# Substitutions in a minibinder against a Roadblock/LAMTOR2 domain

The binder covered an exposed strand edge and the neighbouring helix of a Roadblock/LAMTOR2 domain-containing protein from the Bacteria candidate phyla. This surface was largely hydrophobic, with basic side chains along its borders.

Target sequence: MKIDDFTKIPRVLGAGLVSEDGFIIEGQAKFEYDTEKLGAIAARVVNRIKNSLGVAKASAIIYTKDNVLFLRDSADGIAFVICQKDANVGLVKIRLDKFA

Starting 72-residue minibinder: QYVYIGEITFTDKKGKEKTARLPPPVEADSDDPKDLEEARRAFAKALKARGVDPDWAPALANINIFIVRVLN

Predicted complex (target, then binder):
Amino acid sequence: MKIDDFTKIPRVLGAGLVSEDGFIIEGQAKFEYDTEKLGAIAARVVNRIKNSLGVAKASAIIYTKDNVLFLRDSADGIAFVICQKDANVGLVKIRLDKFA
Amino acid sequence: QYVYIGEITFTDKKGKEKTARLPPPVEADSDDPKDLEEARRAFAKALKARGVDPDWAPALANINIFIVRVLN
């Protein structure tokens, strides 16, 4: 499953892949979303979770004021998906779990 | 209106996948150390009420403050 397949899911606003160092590998989003900034945030969050728990891989679902942010540690980097609040959380999670 | 981690999934050092469902974070009243510690204690109490594994609760409570600051 490719990153650009996520934007075909209803209520998904953007998706991307970022390195552990915070550098964007690829990204696709509506113009109002800065995928480089979202990717940097995704890397910081996943790294903090892994370091705090002492684990090699982590994923998270984060609820913000306006959005739901999905983060998944994968073989190719850290995947992130940003959605509207009314997105189908279960569907996005299942699709993201198959990404890597 | 607040920002929080709803769920964290991770693979422990034995290769076992674990999922923690977190309560909404507790915001501190200020950046003063006293207020930060009060917020951490309140979040840790909420974690205990949800039955979160005590081996992970301290690390999860520390993540609370980081996430609130990074995403706000």

Every structure and binding outcome described here was computed, not measured.

The binder's first strand paired with the target's Ser59, Ile61 and Tyr63 through backbone hydrogen bonds, while its second helix lay against the target's helix from Arg44 to Leu53. Each mutant was compared with the parent sequence, the best design up to that point.

## Leucine 71 to phenylalanine

With leucine 71 changed to phenylalanine, the binder was predicted to grip about as tightly as the parent sequence. Near the end of the second helix, leucine had only grazed the target's Ile41, Ile62 and Thr64. The ring packed against these and the target's Leu69, but the fuller contact brought no evident gain, so leucine stayed.

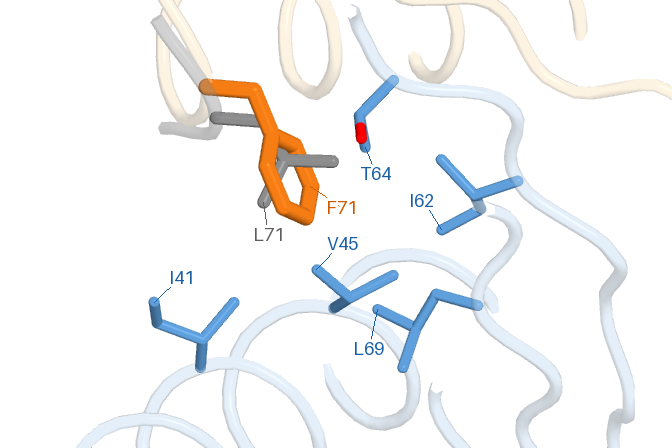
Leucine 71 to phenylalanine near the target's Ile41, Ile62, Thr64 and Leu69, with the old side chain gray, the new one orange and target residues blue. Here and below, any dashes link polar atoms that lie close in one sampled model; the text goes by what most predictions agree on, which may be fewer bonds.

## Glutamate 7 to tyrosine

By the model's reckoning, the glutamate 7 to tyrosine mutant was a far weaker binder. On the pairing strand, glutamate had hydrogen-bonded through its backbone to the target's Ile61, packed against it, and formed a salt bridge with the target's Lys93. The mutant could not be placed reliably, perhaps because tyrosine both removed the charge and added bulk. It was dropped.

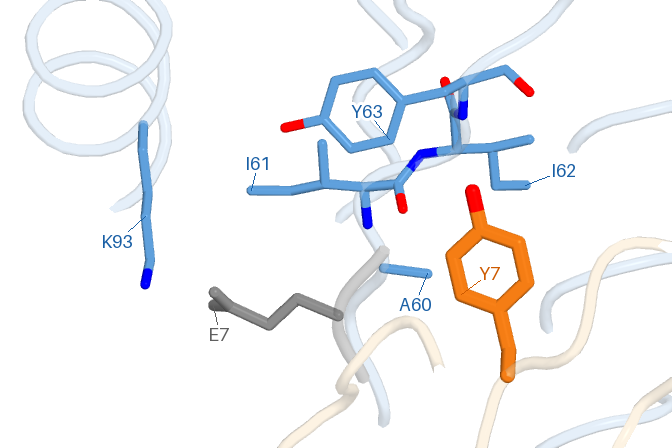
Glutamate 7 to tyrosine, laid onto the parent's pose, near the target's Ile61 and Lys93.

## Isoleucine 5 to histidine

Changing isoleucine 5 to histidine left predicted affinity about the same. This strand residue gave up packing on the target's Ile62 for packing and a backbone hydrogen bond with the target's Tyr63. Nearby, the binder's Gly6 lost its bond to the target's Ile61, while its Gln1 gained one to the target's Thr64. The changes apparently balanced, and isoleucine was retained.

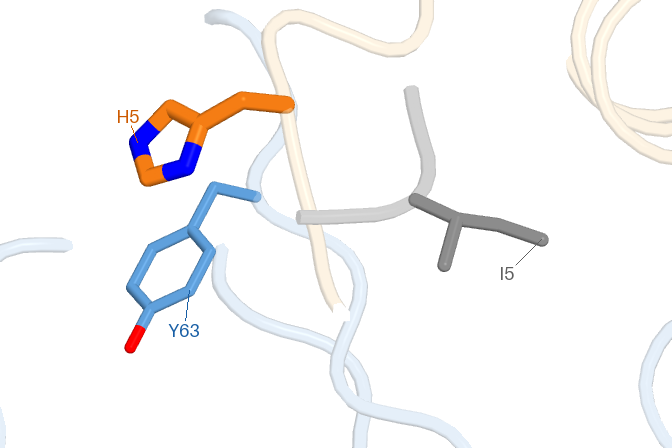
Isoleucine 5 to histidine beside the target's Tyr63, with the old binder laid onto the new pose.

## Alanine 49 to arginine and alanine 59 to proline

Together, alanine 49 to arginine and alanine 59 to proline made for a far worse binder in the prediction. The binder's Ala49, in its first helix, had no consistent target contact, whereas its Ala59 rested against the target's Ser52. No dependable complex emerged, and the pair was discarded. Proline may have distorted the second helix, though neither substitution was tested alone.

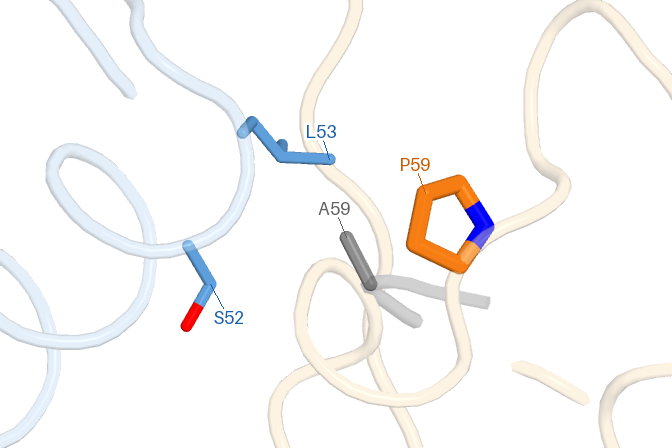
Alanine 59 to proline, laid onto the parent's pose, near the target's Ser52 and Leu53.

## Threonine 11 to leucine and alanine 59 to asparagine

Once threonine 11 became leucine and alanine 59 became asparagine, the modelled grip was far looser. The binder's Thr11, on the pairing strand, had brushed the target's Val55 and Lys57, and its Ala59 had met the target's Ser52. The mutant's position on the target was uncertain, leaving no new contacts to interpret. Neither substitution was kept.

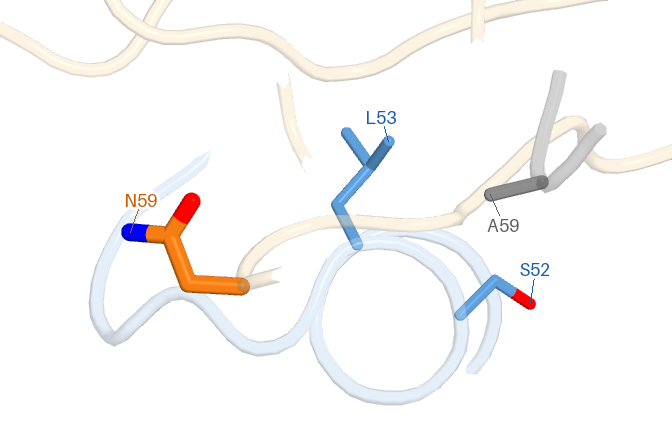
Alanine 59 to asparagine, laid onto the parent's pose, beside the target's Ser52 and Leu53.

## Phenylalanine 10 to tyrosine and tryptophan 56 to glutamate

The mutant combining phenylalanine 10 to tyrosine with tryptophan 56 to glutamate was computed to bind far more weakly. Both original rings had packed on the target's Leu53, with the binder's Phe10 also reaching the target's Val55 and Ala58. No convincing arrangement was found. Adding a hydroxyl and a charge around this hydrophobic patch may have been too costly, and the parent sequence stood.

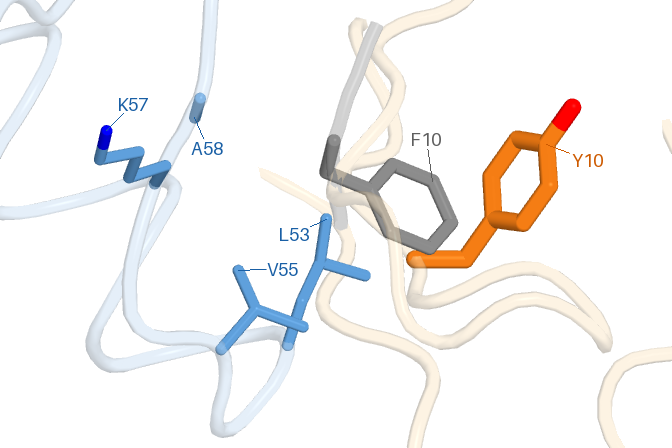
Phenylalanine 10 to tyrosine, laid onto the parent's pose, near the target's Leu53, Val55 and Ala58.

## Alanine 59 to asparagine

On its own, alanine 59 to asparagine reduced predicted affinity, and again the binder could not be placed reliably. Alanine suits a helix and fits a close approach such as that to the target's Ser52, whereas asparagine is larger and a poorer helix former. This rejected substitution probably explained part of the loss when paired with leucine 11.

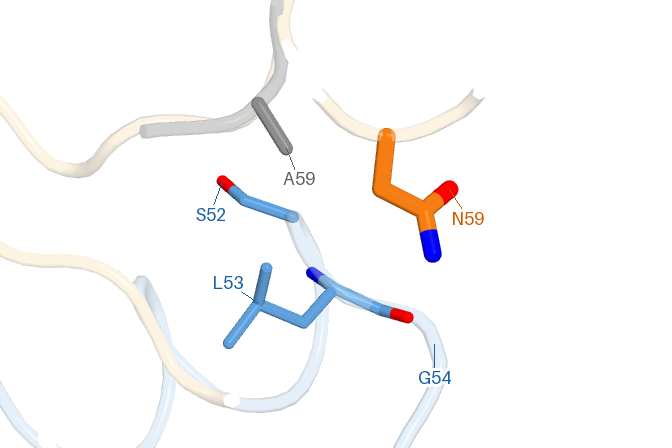
Alanine 59 to asparagine, laid onto the parent's pose, near the target's Ser52, Leu53 and Gly54.

## Valine 70 to leucine

Valine 70 to leucine made for a better binder in the model. Late in the second helix, valine had scarcely reached the target's Ile41 and Arg44, but leucine packed against that arginine. An arginine's aliphatic stem offers useful nonpolar surface, and leucine's longer reach and greater helix preference could both have helped. This mutant became the parent sequence.

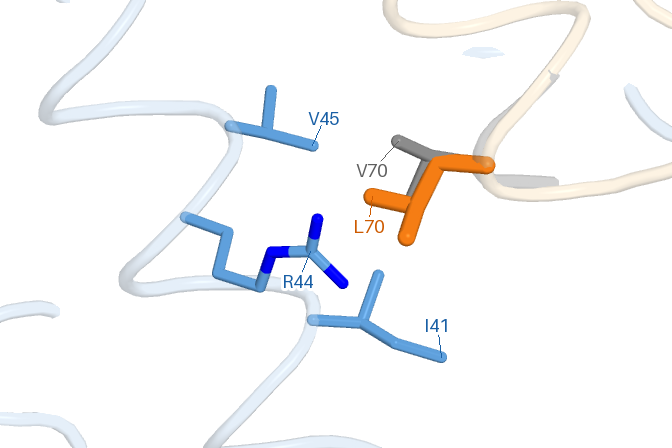
Valine 70 to leucine near the target's Ile41, Arg44 and Val45.

## Alanine 59 to serine and leucine 71 to isoleucine

With alanine 59 changed to serine and leucine 71 to isoleucine, the binder was expected to hold far more loosely. The original residues had packed on the target's Ser52 and Ile41, respectively, and the mutant found no trustworthy pose. Both replacements favor helices less than the residues they displaced, which may have mattered. Neither was carried forward.

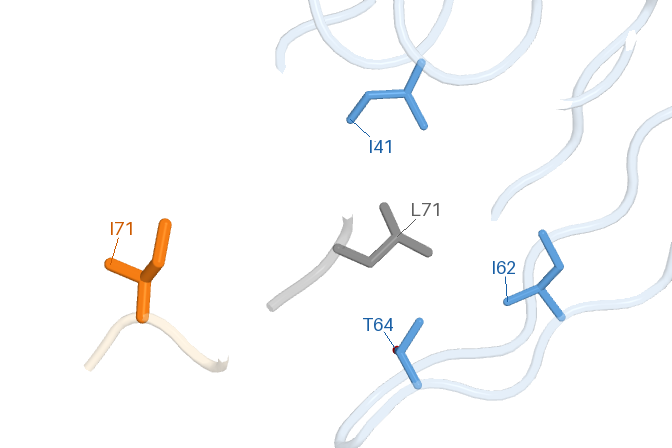
Leucine 71 to isoleucine, laid onto the parent's pose, near the target's Ile41, Ile62 and Thr64.

## Isoleucine 63 to arginine

The model judged the isoleucine 63 to arginine mutant a weaker binder. From the second helix, isoleucine had packed on the target's Ile49, Ser52 and Leu53. Arginine kept only the serine contact, adding a hydrogen bond to it, and brought positive charge close to the target's Arg48. Repulsion and lost hydrophobic packing probably outweighed the new bond, so isoleucine remained.

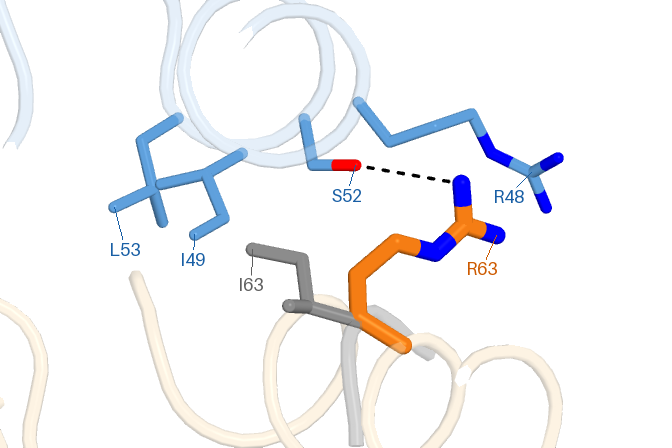
Isoleucine 63 to arginine among the target's Arg48, Ile49, Ser52 and Leu53.

## Glutamate 7 to glutamine

Changing glutamate 7 to glutamine lowered computed affinity. Glutamine preserved the backbone bond and packing with the target's Ile61 but lost the salt bridge to the target's Lys93. Because the two side chains are so similar in shape, this was good evidence that the charge mattered. Glutamate was kept.

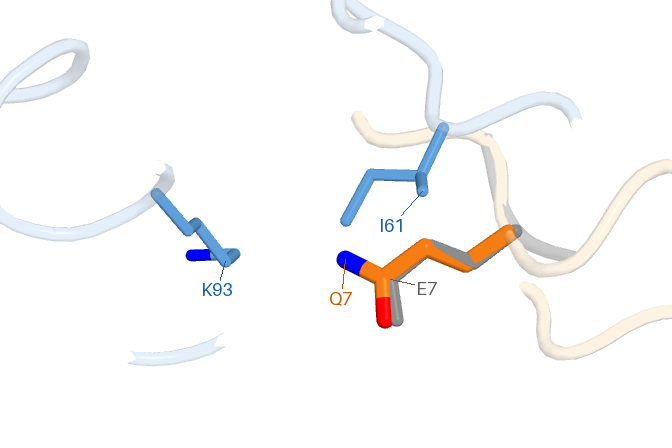
Glutamate 7 to glutamine near the target's Ile61 and Lys93.

## Isoleucine 8 to histidine and leucine 71 to isoleucine

Isoleucine 8 to histidine with leucine 71 to isoleucine gave a worse predicted binder. The new residues still packed on the target's Ile49 and Ile41, respectively, although the binder's Phe10 lost touch with the target's Ala58. A polar ring may have suited the hydrophobic contact poorly, but the two effects could not be separated. The pair was set aside.

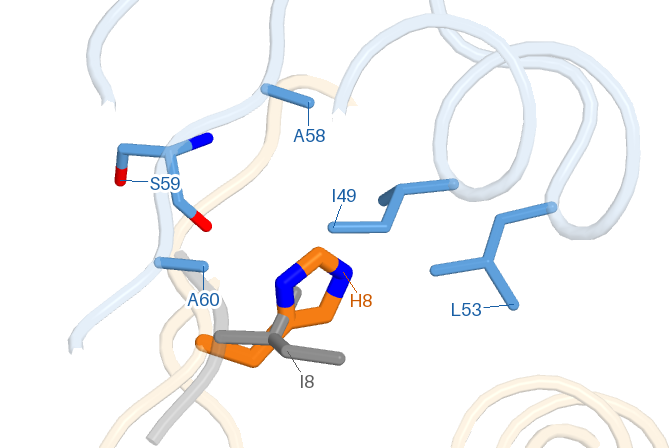
Isoleucine 8 to histidine near the target's Ile49, Leu53 and Ala58.

## Threonine 9 to serine

After threonine 9 became serine, the modelled grip was about as tight as before. Both residues hydrogen-bonded to the target's Ser59 through the strand backbone, which presumably made threonine's methyl group dispensable. The parent sequence was unchanged.

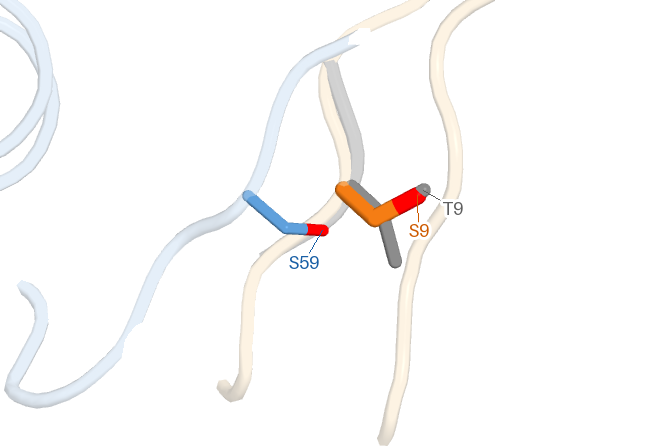
Threonine 9 to serine beside the target's Ser59.

## Phenylalanine 10 to tyrosine and arginine 41 to lysine

Phenylalanine 10 to tyrosine with arginine 41 to lysine was reckoned a stronger binder, and became the parent sequence. Tyrosine kept the contact with the target's Val55 but left its Leu53 and Ala58. The binder's Thr11 gained a backbone bond to the target's Ala56, and its Leu70 reached the target's Ile41. Binder position 41, in the first helix, made no lasting contact either way.

Extended strand pairing may have helped, though neither substitution could be credited alone. Since tyrosine was tolerated here, suspicion for the earlier loss fell on tryptophan 56 to glutamate.

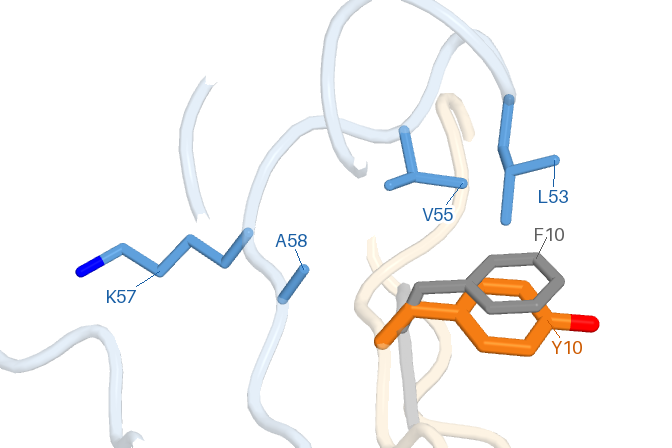
Phenylalanine 10 to tyrosine near the target's Leu53, Val55, Lys57 and Ala58.

## Phenylalanine 66 to tyrosine and leucine 70 to glutamine

Incorporating phenylalanine 66 to tyrosine and leucine 70 to glutamine sharply reduced predicted affinity. Tyrosine stayed on the target's Arg48 but lost its Arg44, while glutamine left the target's Ile41 and only skimmed that same Arg44. Packing on the target's Leu53 returned, but the backbone bond to its Ala56 disappeared. The more polar helix face probably covered this region less well, and both substitutions were rejected.

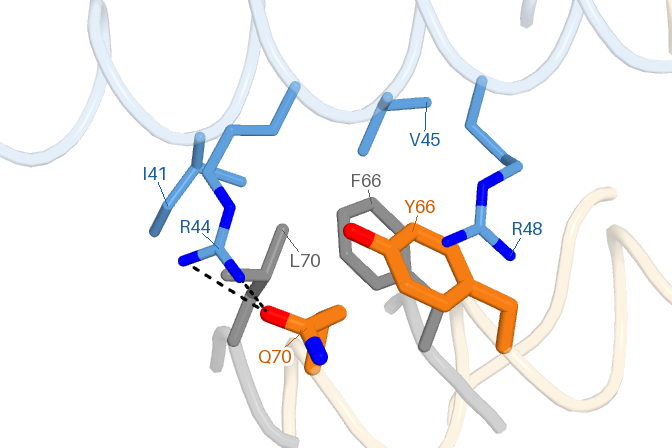
Phenylalanine 66 to tyrosine and leucine 70 to glutamine near the target's Ile41, Arg44, Val45 and Arg48.

## Tyrosine 2 to histidine

Tyrosine 2 to histidine made for a better binder by prediction, and was kept. In the N-terminal loop, tyrosine had lightly touched the target's Tyr63, Thr64 and Lys65, and histidine merely brushed the first two. These contacts did not explain the gain.

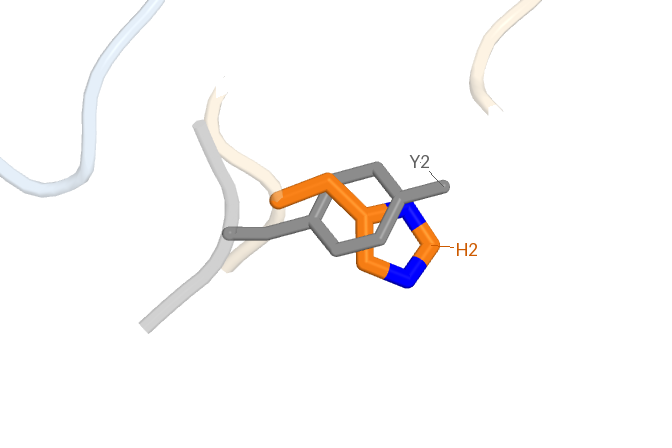
Tyrosine 2 to histidine, with no target residue close enough to be drawn.

## The resulting design and what the target wants

The best design carried tyrosine 2 to histidine, phenylalanine 10 to tyrosine, arginine 41 to lysine and valine 70 to leucine. It was predicted to bind far better than the starting design, with a confidently modelled interface.

Final sequence: QHVYIGEITYTDKKGKEKTARLPPPVEADSDDPKDLEEARKAFAKALKARGVDPDWAPALANINIFIVRLLN

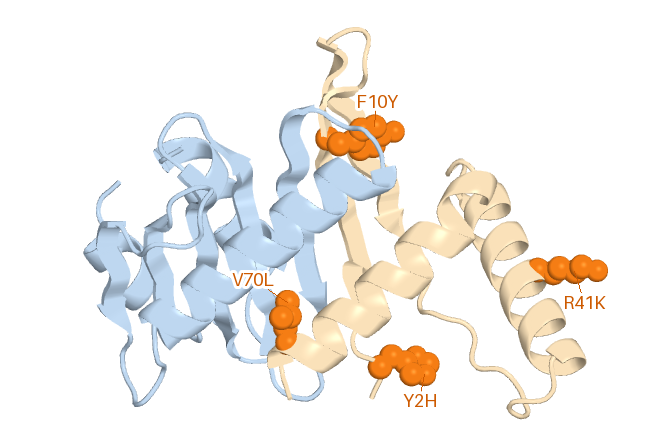
The final complex, with the target pale blue, the binder pale orange and side chains that differ from the start shown as orange spheres.

The predictions favored a binder strand that paired along the target's edge from Ala56 to Tyr63, with glutamate at binder position 7 facing the target's Lys93. Binder positions 5 and 9 tolerated histidine and serine, and tyrosine at position 10 worked alongside lysine 41.

Against the target's helix, they favored hydrophobic side chains: the binder's Ile8 and Ile63 on the target's Ile49, Trp56 on the target's Leu53, Ile67 on the target's Val45, and Phe66 and Leu70 along the target's Arg44, Arg48 and Ile41. Alanine was best left at binder position 59, and extra bulk at 71 earned nothing. The changes to avoid were neutralizing Glu7, placing positive charge beside the target's Arg48, and making the binder's helical face more polar.